A lone tryptophan sits at one end of a long helical face of the target, an ESX-1 secretion-associated protein from Actinomycetes. Beyond it, charged and polar side chains alternate with small nonpolar patches. A 76-residue minibinder lay along this face on two helices. All structures and outcomes described here were computed, and none was measured in an experiment.

Target sequence: MTSDDERPPAVQHADDAAESIRALVDVTHAANLPAPLVYDVLGNLKWVGHRLPEALQHLASGLGRSLDQYDVKEDDGRDPVQSIATATDHLTRAAQLADQLADELDKAQGAIRGQGYRPAPTE

Starting binder: GPSPSLRRSLERLLGIHEEQYPFFYARLAKKEARLARVAGVDGEEEEIVKEEIQEDKDVLEDIAEVIASLRRKLAA

Each mutant was built from the best design so far, called the reference, and compared with it.

Versus the starting reference, the mutant with phenylalanine 24 to isoleucine was predicted to bind worse. From the binder's first helix, the aromatic ring had rested against target Pro53, Glu54 and Gln57, whereas isoleucine found no lasting partner. The shorter, branched side chain probably could not reach this patch. Binder Ser3 gained a hydrogen bond to target Glu74, evidently too little to compensate, and Phe24 stayed.

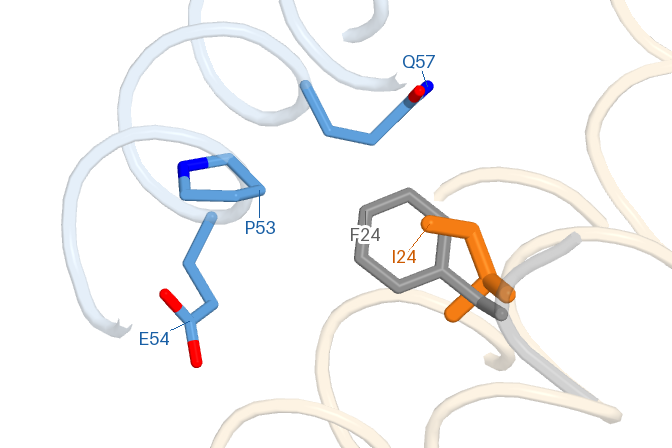
Phenylalanine 24 to isoleucine, with the old side chain gray, the new one orange, and target Pro53, Glu54 and Gln57 blue. The close-ups each come from a single predicted structure, whose polar contacts are dashed; only those that persist from model to model count as bonds in the text.

The modelled interaction with the target was essentially unaffected by histidine 17 to methionine. This first-helix position traded contact with target Thr88 for Ala60, while binder Val66 picked up target Gly64. One modest packing arrangement seemed as good as the other, and the swap was left behind.

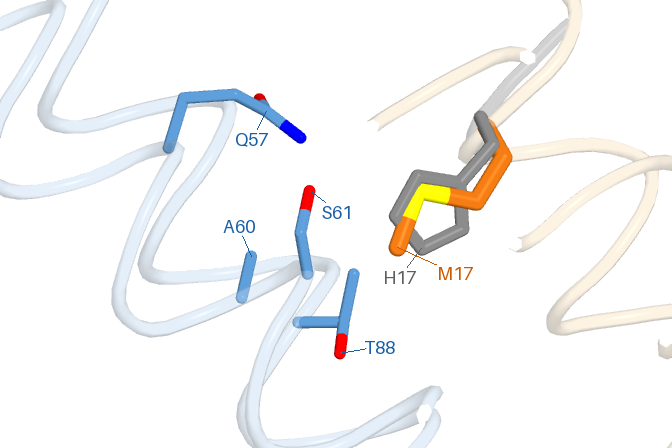
Histidine 17 to methionine, among target Gln57, Ala60, Ser61 and Thr88.

The effect of glutamine 20 to histidine on predicted binding was neutral. One turn further along the helix, glutamine had hydrogen-bonded to target Gln57 and Gln96 and leaned on Thr92. Histidine kept the Gln57 bond and lay against the other two, which may explain why it was tolerated. The reference stood.

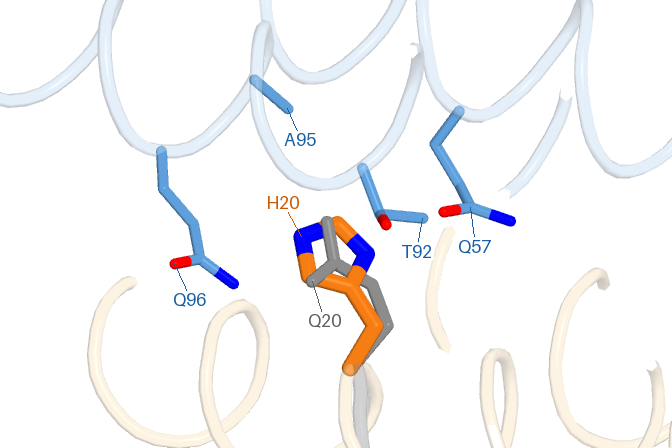
Glutamine 20 to histidine, beside target Gln57, Thr92, Ala95 and Gln96.

Compared with the reference, the glutamine 20 to asparagine mutant was expected to bind about equally well. The shorter amide still reached target Gln57 and Thr92 but no longer Gln96, and binder Val59 gained contact with target His58. The hydrogen bond to Gln96 therefore looked dispensable, though the swap was not kept.

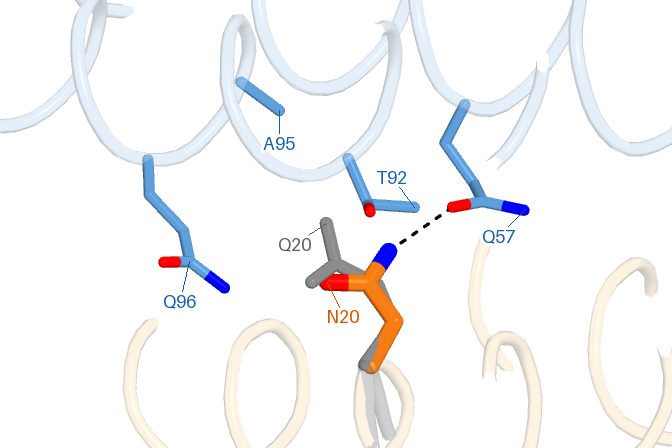
Glutamine 20 to asparagine, beside target Gln57, Thr92, Ala95 and Gln96.

The computed interaction benefited from aspartate 56 to threonine, on the second helix. Aspartate had held a negative charge close to target Glu54, and threonine offered that carboxylate a hydrogen bond instead. Binder Glu55 also ceased to crowd the same target residue. Replacing a repelling charge with a neutral hydroxyl was the likely source of the gain, and this mutant became the reference.

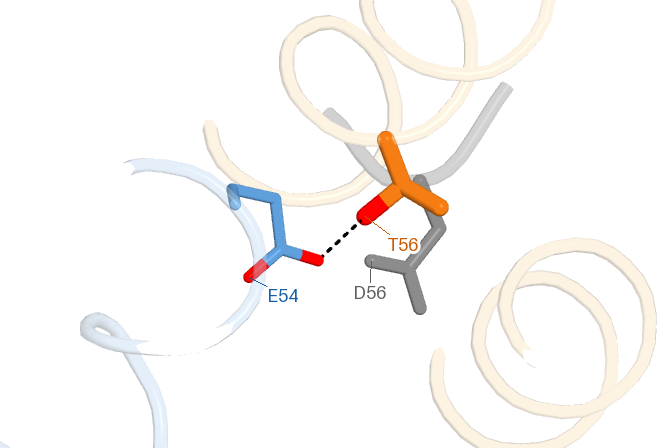
Aspartate 56 to threonine, next to target Glu54.

The joint effect of glutamate 55 to histidine and aspartate 62 to glutamate on predicted binding was positive. Binder position 55 only grazed target Glu54 before and after, although the swap removed another acid from its vicinity. At binder position 62, aspartate had formed a salt bridge with target Arg65, while the longer glutamate lay against target His58 and Ser61 and hydrogen-bonded to the histidine. Binder Val59 lost target His58, and binder Glu65 lost a salt bridge to target Arg65. Either swap could have supplied the gain, and both were carried forward.

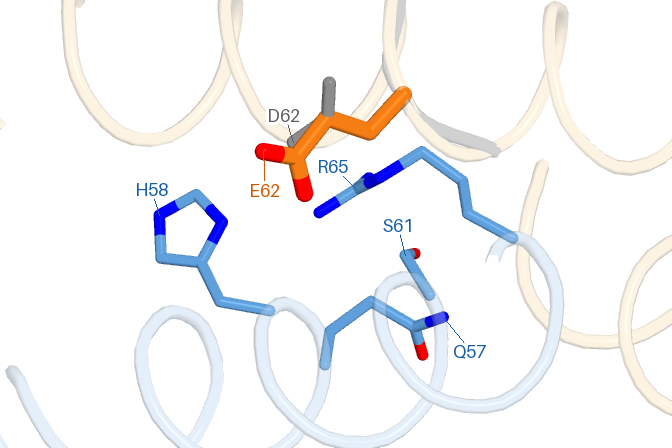
Aspartate 62 to glutamate, with target Gln57, His58, Ser61 and Arg65.

Against this reference, a mutant combining proline 2 to leucine with histidine 17 to methionine was predicted to bind similarly. Binder position 2, in a loop, engaged the target in neither form. Methionine merely brushed target Gln57, Ser61 and Thr88, where histidine had rested on Thr88. This agreed with the earlier tolerance of methionine, and neither swap was adopted.

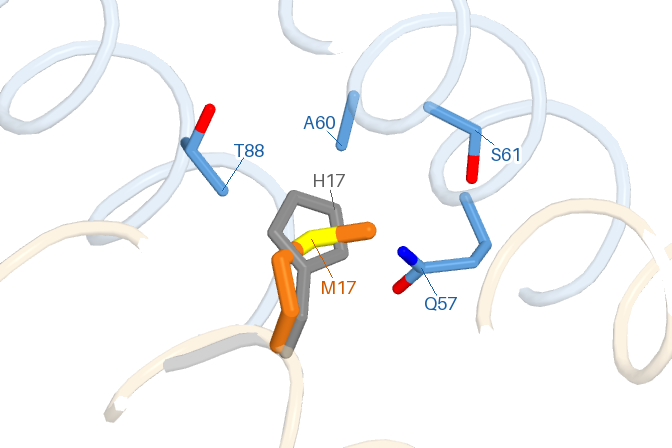
Histidine 17 to methionine, near target Gln57, Ala60, Ser61 and Thr88.

The modelled interaction was little changed by leucine 6 to isoleucine together with glutamate 62 to lysine. Isoleucine sat more loosely on target Val81. Lysine gave up target His58 and Ser61 and brought a positive charge near target Arg65. Binder Gln20 and Val59 gained packing on target Gln57 and His58, respectively, but the contacts did not clearly explain why the charge reversal was tolerated. The reference remained.

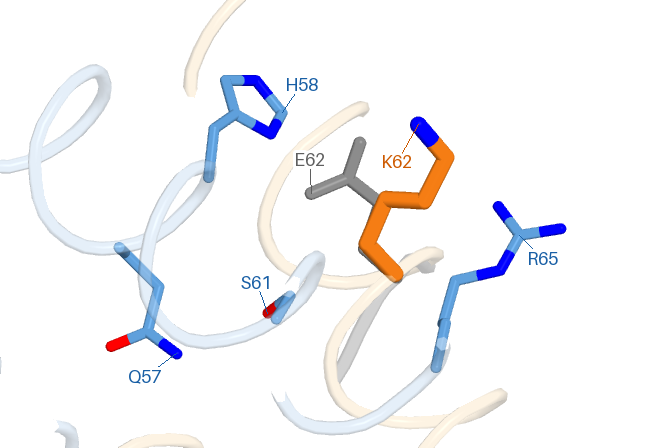
Glutamate 62 to lysine, with target Gln57, His58, Ser61 and Arg65.

The effect of lysine 73 to phenylalanine on computed binding was negative. Near the end of the second helix, lysine had done two jobs, lying against target Leu67 and pairing its charge with target Asp68. Phenylalanine managed only the first. Losing the salt bridge probably outweighed a new contact between binder Arg34 and target Trp47, and Lys73 was retained.

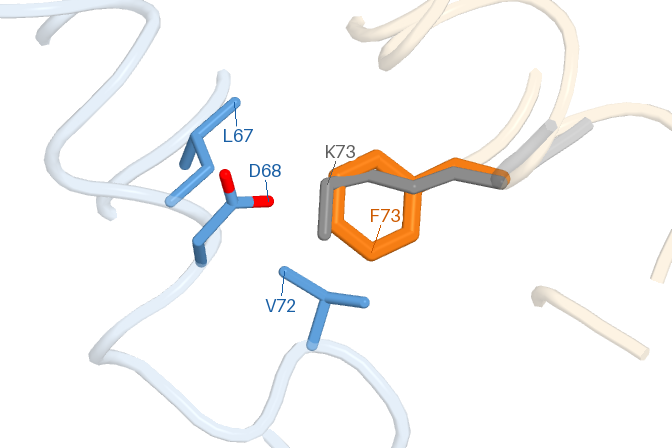
Lysine 73 to phenylalanine, by target Leu67, Asp68 and Val72.

Versus the reference, the glutamate 52 to leucine mutant was predicted to bind better. This second-helix glutamate had touched target Trp47 and formed a salt bridge with target Arg51, but it also lay close to target Glu54. Leucine settled against the rings of target Trp47 and His50, suggesting that nonpolar packing and relief from repulsion were worth more than the ion pair. Binder Lys30 also gained a salt bridge to target Asp103, and binder Arg34 reached Trp47, albeit near the like charge of target Lys46. This mutant became the reference.

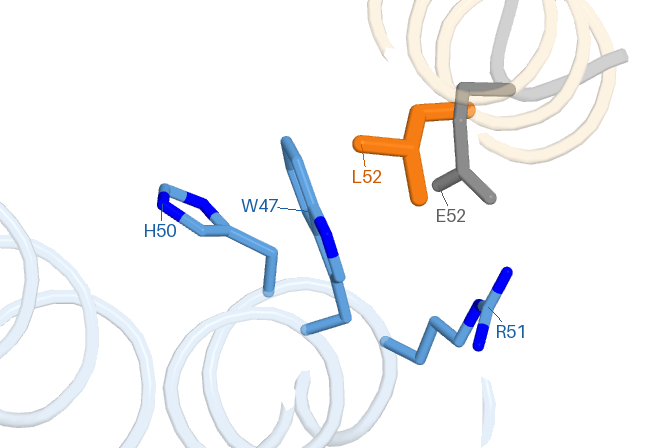
Glutamate 52 to leucine, with target Trp47, His50 and Arg51.

The expected interaction was largely unaffected by isoleucine 16 to phenylalanine plus glutamate 45 to glutamine. The new ring kept target Thr88 and Asp89 but lost Thr92, and binder position 45 touched target Trp47 as either acid or amide. Extra bulk and one less charge together brought no apparent advantage, so both swaps were dropped.

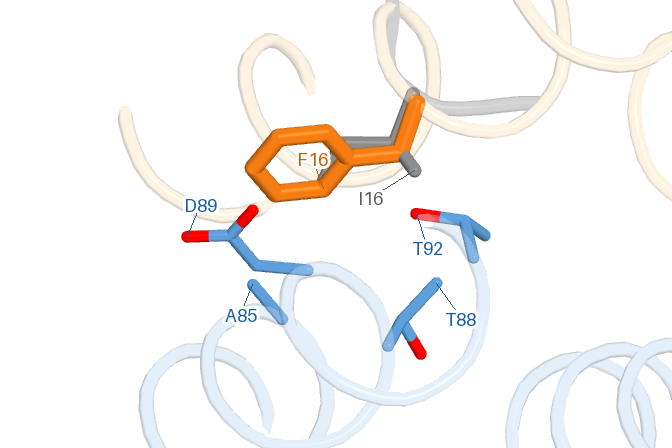
Isoleucine 16 to phenylalanine, over target Ala85, Thr88, Asp89 and Thr92.

Arginine 27 to lysine had a neutral effect on predicted binding. Lysine preserved the hydrogen bond to the backbone of target His50, the contact with Pro53 and the salt bridge with Glu54, while the bridge to target Asp99 became simple packing. Either long, positive side chain seemed to suit this acidic spot opposite the first helix. Arginine stayed.

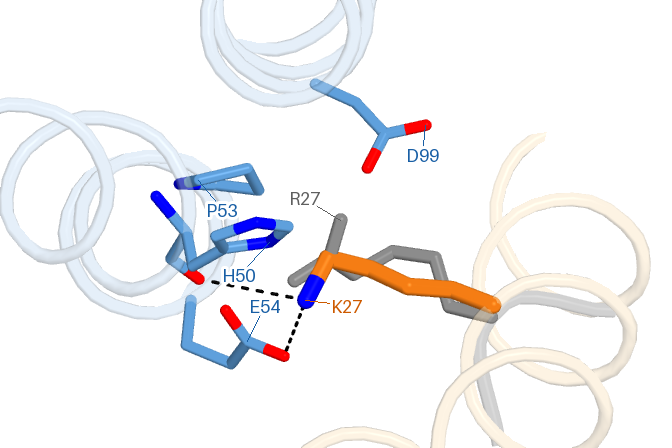
Arginine 27 to lysine, among target His50, Pro53, Glu54 and Asp99.

Relative to the reference, the glutamate 65 to glutamine mutant was computed to bind about as well. Neither side chain held a persistent contact with the target from this second-helix position, so removing the charge presumably had little to act on. The swap was set aside.

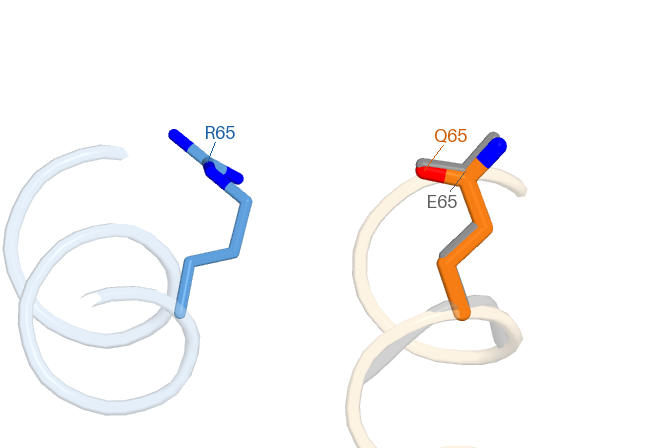
Binder glutamate 65 to glutamine, shown with target Arg65.

The modelled interaction neither benefited nor suffered appreciably from phenylalanine 23 to arginine. The ring had covered target Ala95, Gln96 and Asp99, whereas arginine touched only Gln96 and formed no salt bridge with the nearby acid. Binder Gln20 lost its bond to Gln96 and gained packing on target Gln57. Binder Phe23 was kept, though the contacts left its tolerance of replacement unexplained.

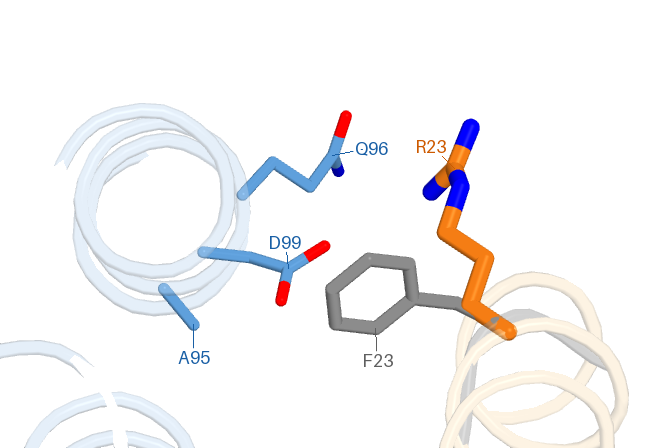
Phenylalanine 23 to arginine, facing target Ala95, Gln96 and Asp99.

The combined effect of glutamine 20 to methionine and leucine 52 to aspartate on predicted binding was negative. Methionine lay on target Thr92 and Gln96 without glutamine's hydrogen bonds. Aspartate abandoned target Trp47 and His50 for a salt bridge with Arg51. Binder Arg34 also lost its links to target His50 and Asp106, and binder Glu45 left Trp47. The earlier gain from leucine made position 52 a plausible culprit, but neither swap was tested alone. Both were discarded.

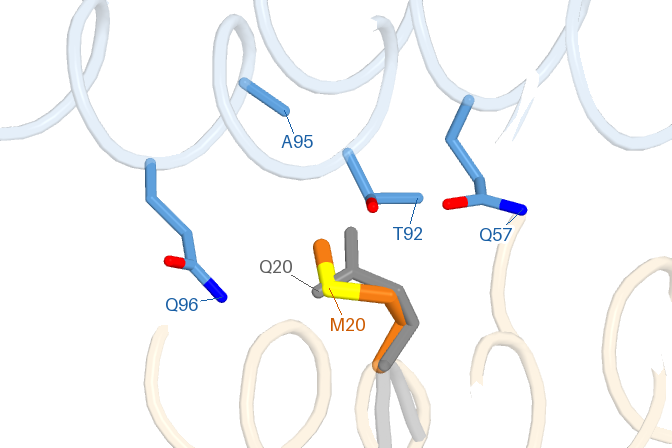
Glutamine 20 to methionine, beside target Gln57, Thr92, Ala95 and Gln96.

Versus the reference, the glutamine 20 to aspartate mutant was expected to bind comparably. Hydrogen bonds to target Gln57 and Gln96 gave way to one with Thr92, and contacts of binder Ile16, His17 and Glu62 shifted or lapsed. This polar patch apparently offered alternative partners to a short acid. The reference was unchanged.

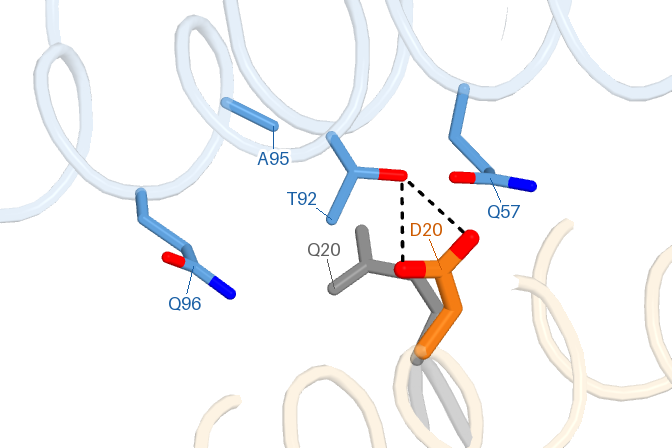
Glutamine 20 to aspartate, beside target Gln57, Thr92, Ala95 and Gln96.

The computed interaction was essentially unaffected by glutamate 62 to aspartate, a return to the starting residue. Aspartate lost the hydrogen bonds to target His58 and Ser61 but kept the salt bridge that glutamate made with target Arg65 in this reference. Binder Val59 and Glu65 regained target His58 and Arg65, perhaps compensating. Glu62 stayed, but this result cautioned against crediting it for the earlier paired gain.

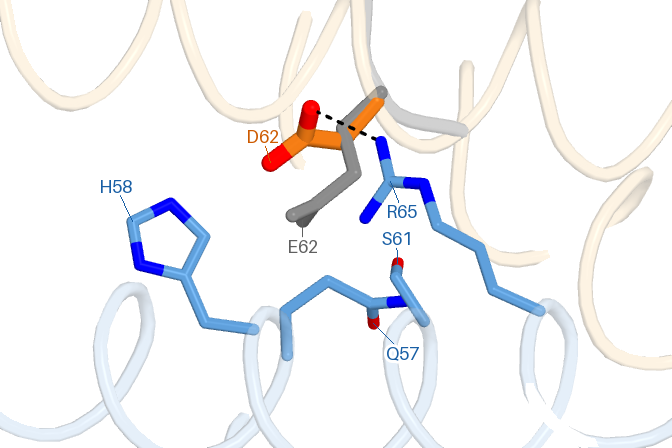
Glutamate 62 to aspartate, with target Gln57, His58, Ser61 and Arg65.

The effect of leucine 13 to methionine on modelled binding was neutral. Both side chains covered target Ile84, Ala85 and Thr88, so either seemed an adequate nonpolar filler. Along the first helix, binder Arg12 gained a salt bridge to target Asp89, while binder Ser9 and Leu10 shed contacts. Leucine was retained.

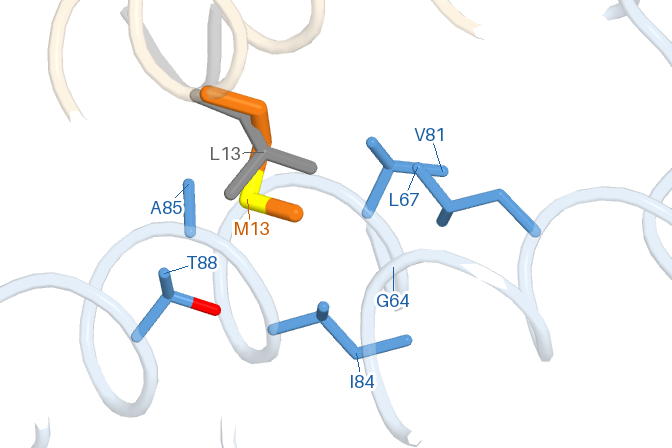
Leucine 13 to methionine, near target Val81, Ile84, Ala85 and Thr88.

Compared with the reference, the glutamate 51 to lysine mutant was predicted to bind about equally well. The binder's glutamate had paired with target Arg51, and lysine made no lasting contact. That salt bridge probably contributed little, as is common where water competes for the charges. The swap was not taken up.

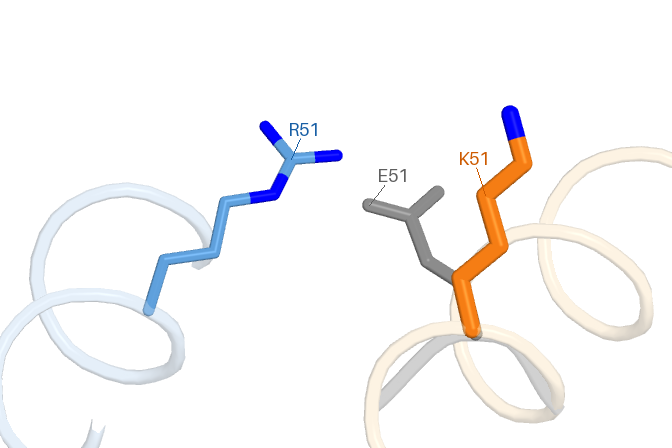
Binder glutamate 51 to lysine, shown with target Arg51.

The best design overall carried glutamate 52 to leucine, glutamate 55 to histidine, aspartate 56 to threonine and aspartate 62 to glutamate, all on the second helix. It was predicted to bind far better than the start, and its interface was modelled with confidence.

Final binder: GPSPSLRRSLERLLGIHEEQYPFFYARLAKKEARLARVAGVDGEEEEIVKELIQHTKDVLEEIAEVIASLRRKLAA

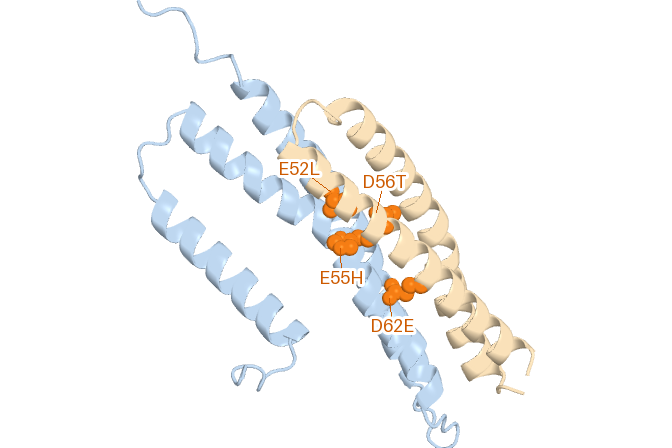
The final complex, with the target pale blue, the binder pale orange and the side chains that differ from the start as orange spheres.

For this target, the predictions favored a binder that kept acids away from target Glu54 and gave target Trp47 and His50 a nonpolar partner. On the binder, that meant leucine at position 52 and a neutral hydrogen-bond donor at 56, with long basic side chains at 27 and 31 pairing with the target's glutamate. They also favored an aromatic ring at binder position 24, over target Pro53, and lysine at 73, beside target Asp68. Binder His55 and Glu62 were supported only as a pair.

Elsewhere, nonpolar binder residues at 6, 10, 13 and 16 lined the target helix from Val81 to Thr92, binder position 20 accepted several polar side chains, and positions 17, 23, 51, 62 and 65 tolerated the swaps tried. The predictions argued against shrinking the binder's ring at 24, trading the charge at 73 for a hydrophobe, or placing an acid at 52 or 56, even where an acid at 52 bought a salt bridge.